Student: What surface does this minibinder cover on its target, a bacterial CopY family transcriptional regulator?

The target is: MTFSLTSTTLSSMKTDMLGSLEQQVMEVLWQAPKPLKPQEVLSQMKGDYAYTTIMTILKRLSDKKIVSRNMSGKVYLYQPCSCKDKFVNKNLSGIISRLVDSYGSLAIANFVDVIKTNKQDLTLLKEYLKSQK

The starting binder is: GIARVERQIARLKRTLFAQVARLAMHVVRYKLHSTGGDSEAARREYNRFMRRYFRMERRIADTIDELLARLAELERLRAQ

In silico complex, binder last:
């Protein structure tokens, strides 16, 4: 049985991806030399946003483990999360799983074709697979 | 027409798969080459990795949006 990419499958692939506003917040945090208060994030955003909108985004990113927060006095300070492997492994595995479910064996062939066009990538993949056993 | 939109959809599907494969390799490269630990250098390395990860993810989301638009266009053309 062959599956194809449907509107439902495509929409589901975006479920855990960052929206454009979340991405802009992350760009501010990545460029910052220190953890920031929500007002400091707001002041560096492009566009006019409500303080409460920035608070909602920061909470969502914290719940997703993309940012971390620490209480400082009466407010939280936010910075990119150093929880390195948890988010990346979960999110990438979900994206790949949805593609494999849709493309089946063709997904494997296409993955190999993309990797083969870069000899360094093929070597790295072989090293990675050996390290995973 | 219908044939042109169908060709666009096929191209976008190939692009989407390639983008995801490249994202996977970006993760593999980081895991094999990262310094580890909690030093300032390791934190900056992780931040650079994450910045690129999300930029690549954004490209995937844009490709998905274009695919959804082309699928809707195809549905309209087939209805008329």
């Amino acid at each position: 049985m062959t599956f194809s990419l449907t509107s439902t499958t495509l929409s589901s692939m975006k479920t855990d991806m960052l929206g454009s506003l979340e991405q802009q917040v992350m760009e501010v945090l990545w460029q910052a030399p220190k953890p920031l208060k929500p007002q400091e994030v707001l002041s560096q955003m492009k566009g006019d946003y409500a303080y409460t909108t920035i608070m909602t985004i920061l909470k969502r990113l914290s719940d997703k483990k993309i940012v971390s927060r620490n209480m400082s006095g009466k407010v939280y300070l936010y910075q990119p999360c150093s929880c390195k492997d948890k988010f990346v492994n979960k999110n990438l595995s979900g994206i790949i799983s949805r593609l494999v479910d849709s493309y089946g064996s063709l997904a494997i062939a296409n993955f190999v074709d993309v990797i083969k066009t870069n000899k360094q990538d093929l070597t790295l993949l072989k090293e990675y697979l050996k390290s995973q056993k | 027409g219908i044939a042109r939109v169908e060709r666009q959809i096929a191209r976008l599907k190939r692009t989407l798969f390639a983008q995801v494969a490249r994202l996977a390799m970006h993760v593999v490269r980081y895991k094999l080459h990262s310094t580890g630990g909690d030093s300032e250098a390791a934190r900056r390395e992780y931040n650079r990795f994450m910045r690129r990860y999300f930029r690549m993810e954004r490209r995937i989301a844009d490709t998905i949006d274009e695919l959804l638009a082309r699928l809707a266009e195809l549905e309209r053309l087939r209805a008329q």

Tutor: A mostly helical surface with several hydrophobic patches. Binder helix 1 lies across target L92, I95, L99 and F111 and reaches Y128, while helix 2 runs from target K84 past W30 and M17 to L10. All structures and binding effects here are computed, and none has been checked by experiment. Each mutant is compared with the template, the best design so far.

Student: What does R55Y do in helix 2?

Tutor: Predicted binding is about unchanged. Arginine and tyrosine both only graze target Q23, so the starting design remains the template.

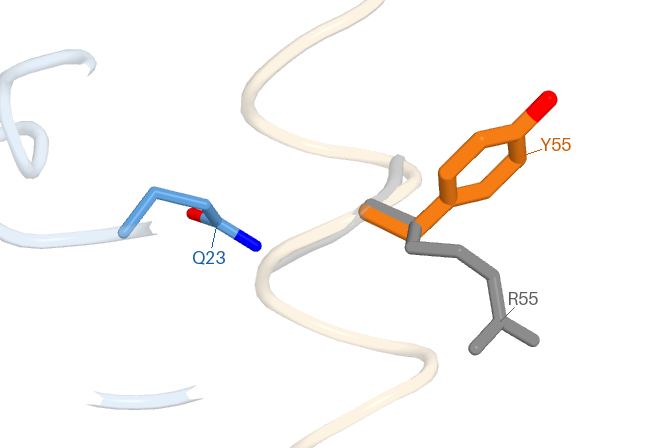
R55Y is shown near target Q23, with the old side chain gray, the new one orange and target residues blue. Each close-up shows one of several predicted models, with close polar atoms joined by dashes; a bond that most other predictions lack is treated as absent in the text.

Student: And L71Q, farther along that helix?

Tutor: This mutant is about as likely to bind, by the model. Leucine only brushes target S7 and L10. Glutamine finds a hydrogen bond to the backbone of target L5, but with no evident benefit, and it is not kept.

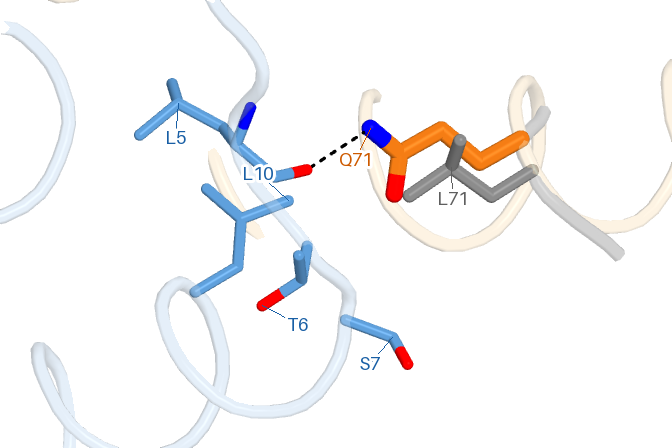
L71Q appears with target L5, T6, S7 and L10.

Student: How about K31R in helix 1?

Tutor: The swap is predicted to be neutral, so lysine stays. Both side chains hydrogen-bond to target N89 and rest against Y128. Arginine adds a salt bridge to target D85, though the cost of stripping water from the charges may cancel their attraction.

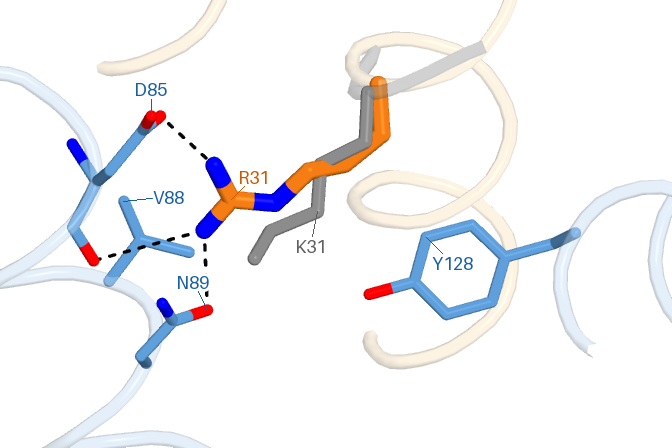
K31R is drawn among target D85, V88, N89 and Y128.

Student: What happens with L32R next door?

Tutor: Modeled stability hardly moves, and the template stands. Leucine lies against target L124, E127 and Y128. Arginine trades that packing for a salt bridge with E127, while binder M25 loses target L125. The exchange seems roughly even.

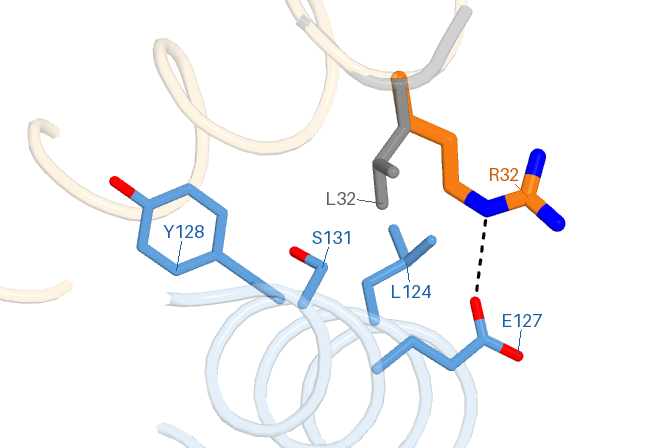
Target L124, E127, Y128 and S131 surround L32R.

Student: And Y46R in helix 2?

Tutor: It is predicted to leave binding much as it is, so tyrosine stays. Arginine gives up a hydrogen bond to the backbone of target K84, yet still touches that residue and adds target S82. Binder M50 also reaches target K84, and the backbone of binder F54 hydrogen-bonds to target Q23, perhaps compensating.

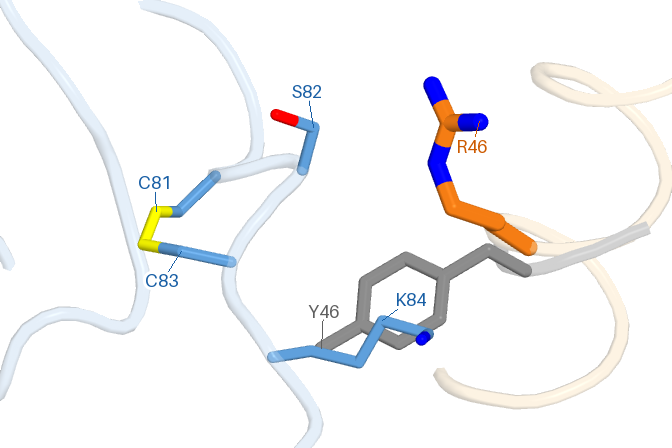
Y46R is shown beside target C81, S82, C83 and K84.

Student: What about K13E, reversing a charge in helix 1?

Tutor: That is predicted to improve binding, and the mutant becomes the template. Lysine leans on target L5, whereas glutamate lies against target F3 and Y103 and hydrogen-bonds to the latter. Binder I9, L67 and L71 now meet F3 too, although binder L16 loses target M13. A carboxylate is a good acceptor for a tyrosine hydroxyl, and the gain plausibly combines that bond with both helices gathering around the target's N-terminal tail.

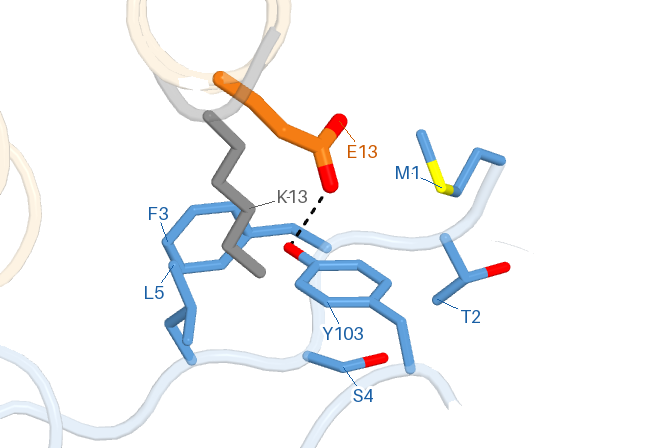
K13E appears with target Y103 and residues M1 through L5.

Student: How does F17D fare, one turn along?

Tutor: It is predicted to impair binding severely and is discarded. Phenylalanine sits among target L99, Y103, A107, N110 and F111. Aspartate offers only a hydrogen bond to Y103, and binder E13 loses its own bond there, turning to the backbone of target L5. Binder I9 and E13 also part from target F3. A short, charged group probably leaves this largely hydrophobic pocket unfilled and is costly to bury.

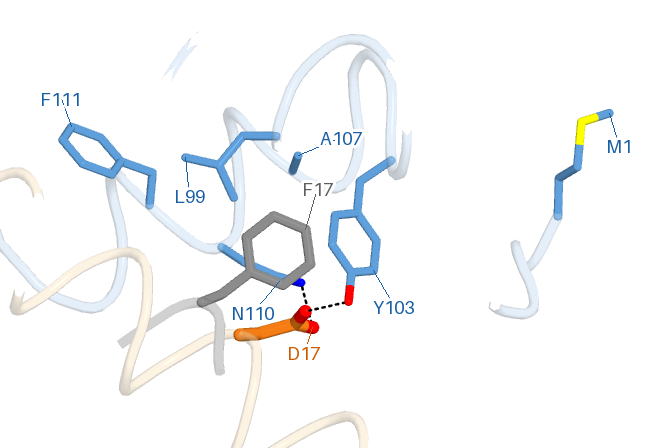
F17D is drawn with target L99, Y103, A107, N110 and F111.

Student: And E57L in helix 2?

Tutor: This mutant is more likely to bind, by the model, and takes over as template. Glutamate touches target M17 and hydrogen-bonds to target N91 and the L18 backbone. Leucine gives up those bonds and nestles against M17 and N91. Binder Y53 gains a hydrogen bond to N91, and binder A24 and M50 pick up target L92 and W30, respectively, though binder R55 loses a salt bridge to target E27. The old hydrogen bonds may not repay the cost of tucking a charge into the interface.

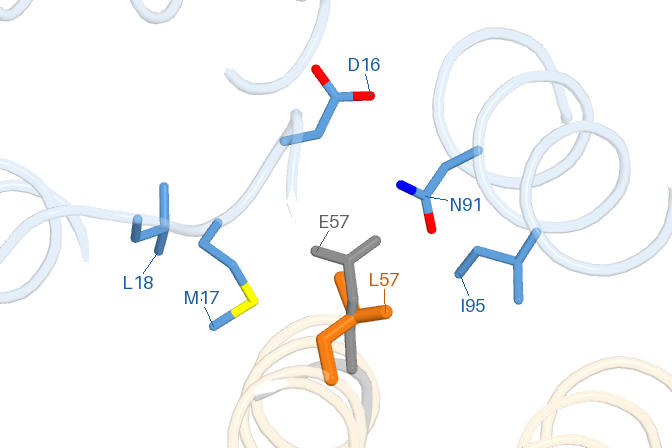
Target D16, M17, L18, N91 and I95 frame E57L.

Student: What does the nearby swap F54V do?

Tutor: It is predicted to stabilize the complex, so it joins K13E and E57L in the template. Phenylalanine contacts target L18, W30, I66 and F87; valine keeps the first two and adds target Q23. Binder M50 now reaches target I66, and binder L57 reaches target F87. The smaller side chain may let its neighbors settle onto surface the ring otherwise occupies.

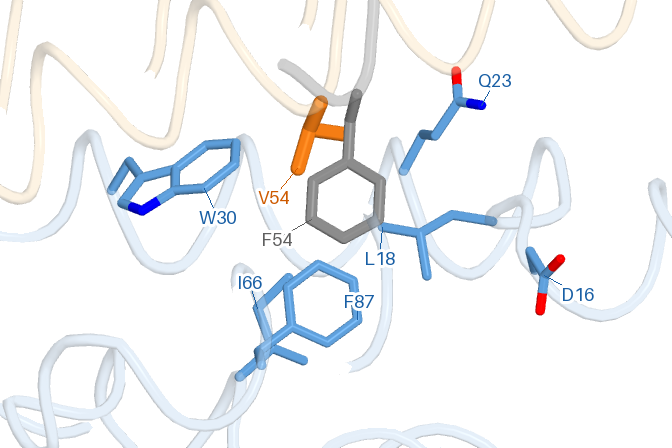
F54V is shown among target L18, Q23, W30, I66 and F87.

Student: Back in helix 1, what about K31N?

Tutor: Little changes in predicted binding, and the swap is left out. Asparagine loses lysine's contacts with target N89 and Y128 but hydrogen-bonds to target K84, which binder Y30 now touches as well. Together with K31R, this suggests that several polar arrangements serve about equally here.

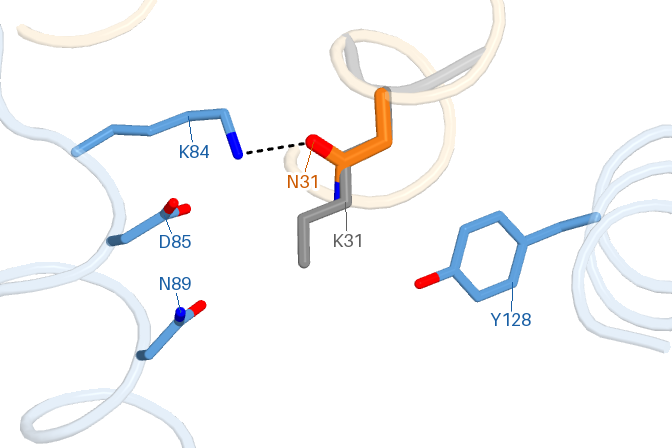
K31N appears with target K84, D85, N89 and Y128.

Student: And M25D in the same helix?

Tutor: That swap is predicted to destabilize the complex, so methionine stays. It spans target I115, D121 and L125, while aspartate touches only target L122. Binder A21 and R29 also lose their packing against target V114 and L124, although other binder residues pick those up. Lost hydrophobic contact and a negative charge near target D121 are likely causes.

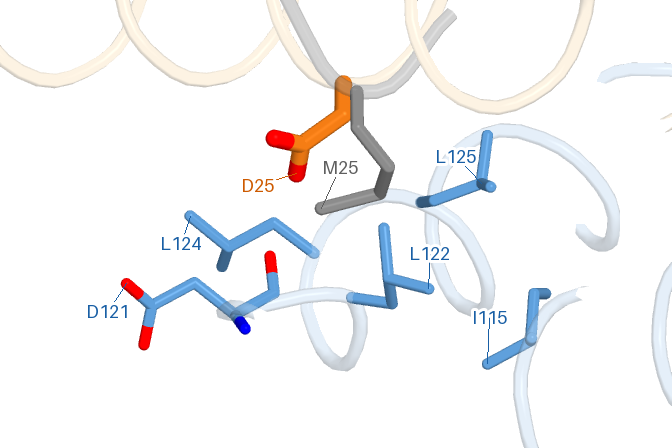
M25D is drawn beside target I115, D121, L122, L124 and L125.

Student: What if it is M25L instead?

Tutor: Then modeled binding stays level, and the template is unchanged. Leucine keeps target D121 and exchanges target I115 and L125 for L124. Set beside aspartate, it suggests that nonpolar character matters more here than methionine's exact contacts.

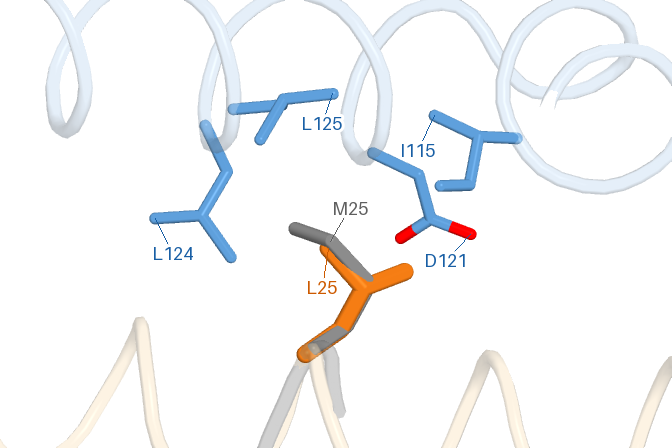
Target I115, D121, L124 and L125 are shown around M25L.

Student: How does L23Y turn out, also in helix 1?

Tutor: By the model, this mutant is far less likely to bind, and it is dropped. Leucine rests on target L92. Tyrosine keeps that contact, hydrogen-bonds to the same residue's backbone and reaches target I95, so its own contacts don't explain the result. Elsewhere, binder M50 loses target I66 and V88, binder Y53 loses packing against target N91, and binder Y46 gains target C81 and S82. The bulky ring may be shifting how helix 2 sits.

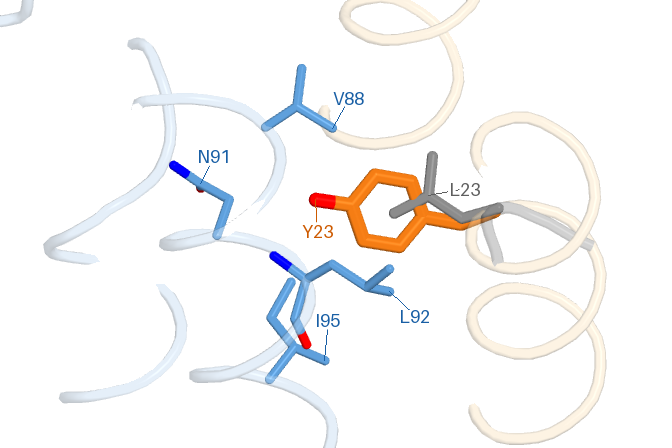
L23Y appears among target V88, N91, L92 and I95.

Student: And V28I, farther along that helix?

Tutor: No real change in binding is predicted, so valine remains. Both side chains lie against target Y128, and the extra carbon finds no new partner.

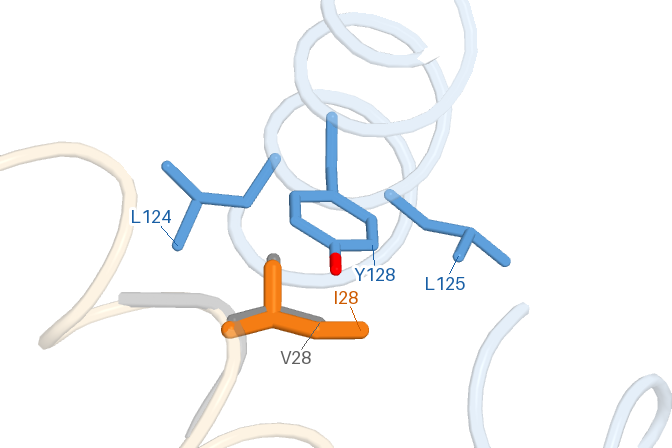
V28I is drawn with target L124, L125 and Y128.

Student: What about Y53Q in helix 2?

Tutor: It is predicted to impair binding and is not adopted. Tyrosine presses against target F87, V88 and N91 and hydrogen-bonds to N91 and the target's L92 backbone. Glutamine retains only V88, while binder M50 and A61 lose target I66 and M17, respectively. It apparently cannot replace a ring that both covers surface and positions a hydroxyl.

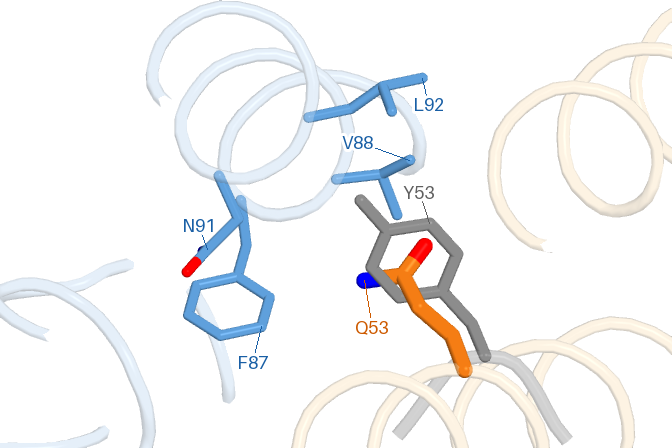
Target F87, V88, N91 and L92 accompany Y53Q.

Student: What does D65Y do, later in helix 2?

Tutor: The complex is predicted to be about equally stable, so aspartate stays. Its salt bridge with target K14 gives way to tyrosine packing against that lysine, which also exchanges contact with binder I64 for binder L68. Lysine has both a charged tip and a hydrocarbon stem, which may let it accept either partner.

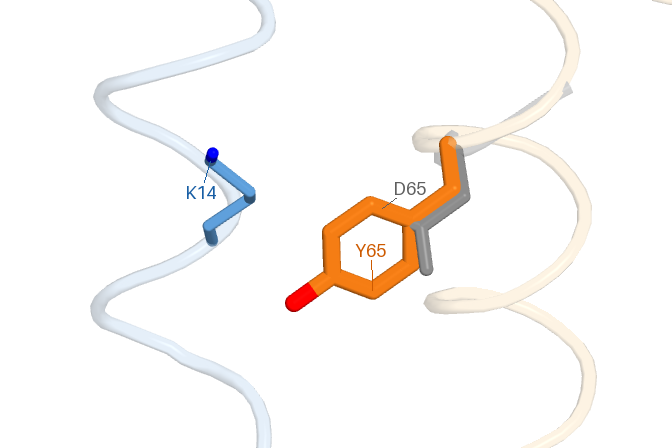
D65Y is shown next to target K14.

Student: And R29G in helix 1?

Tutor: The mutant is about as likely to bind as the template, by the model, and is not carried forward. Arginine forms a salt bridge with target D121 and lies along target L124, which glycine merely skims. Binder M25 and V28 both pick up L124, possibly offsetting the loss.

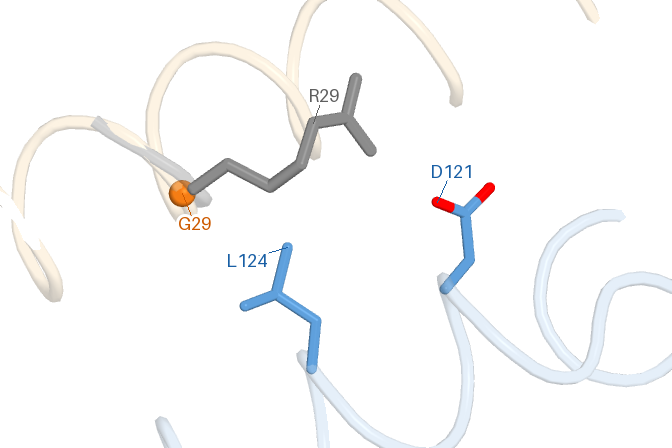
R29G appears with target D121 and L124.

Student: Which design comes out best overall?

Tutor: The one carrying K13E, F54V and E57L. It is predicted to bind far better than the starting design, and its interface is modeled with confidence.

Its sequence is: GIARVERQIARLERTLFAQVARLAMHVVRYKLHSTGGDSEAARREYNRFMRRYVRMLRRIADTIDELLARLAELERLRAQ

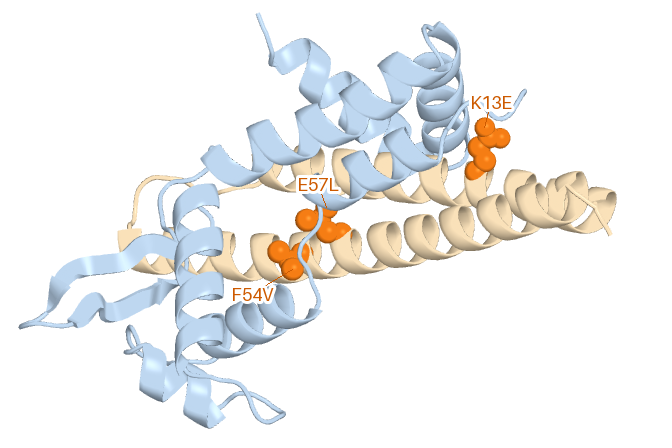
The whole final complex shows the target in pale blue and the binder in pale orange, with the side chains from K13E, F54V and E57L as orange spheres.

Student: So what does this target want from a binder?

Tutor: The predictions favor a well-fitted hydrophobic core with a few precisely placed hydrogen bonds. In helix 1, that means glutamate at 13 for target F3 and Y103, a large nonpolar residue such as phenylalanine at 17, leucine at 23 against target L92, and methionine or leucine at 25. In helix 2, they favor tyrosine at 53 beside target N91, compact valine at 54 against target W30, and leucine at 57 on target M17.

They argue against aspartate at binder positions 17 or 25, tyrosine's bulk at 23, and losing the ring at 53. Binder positions 28, 29, 31, 32, 46, 55, 65 and 71 tolerate the single swaps tried, and gaining or losing a salt bridge among them does little to predicted binding.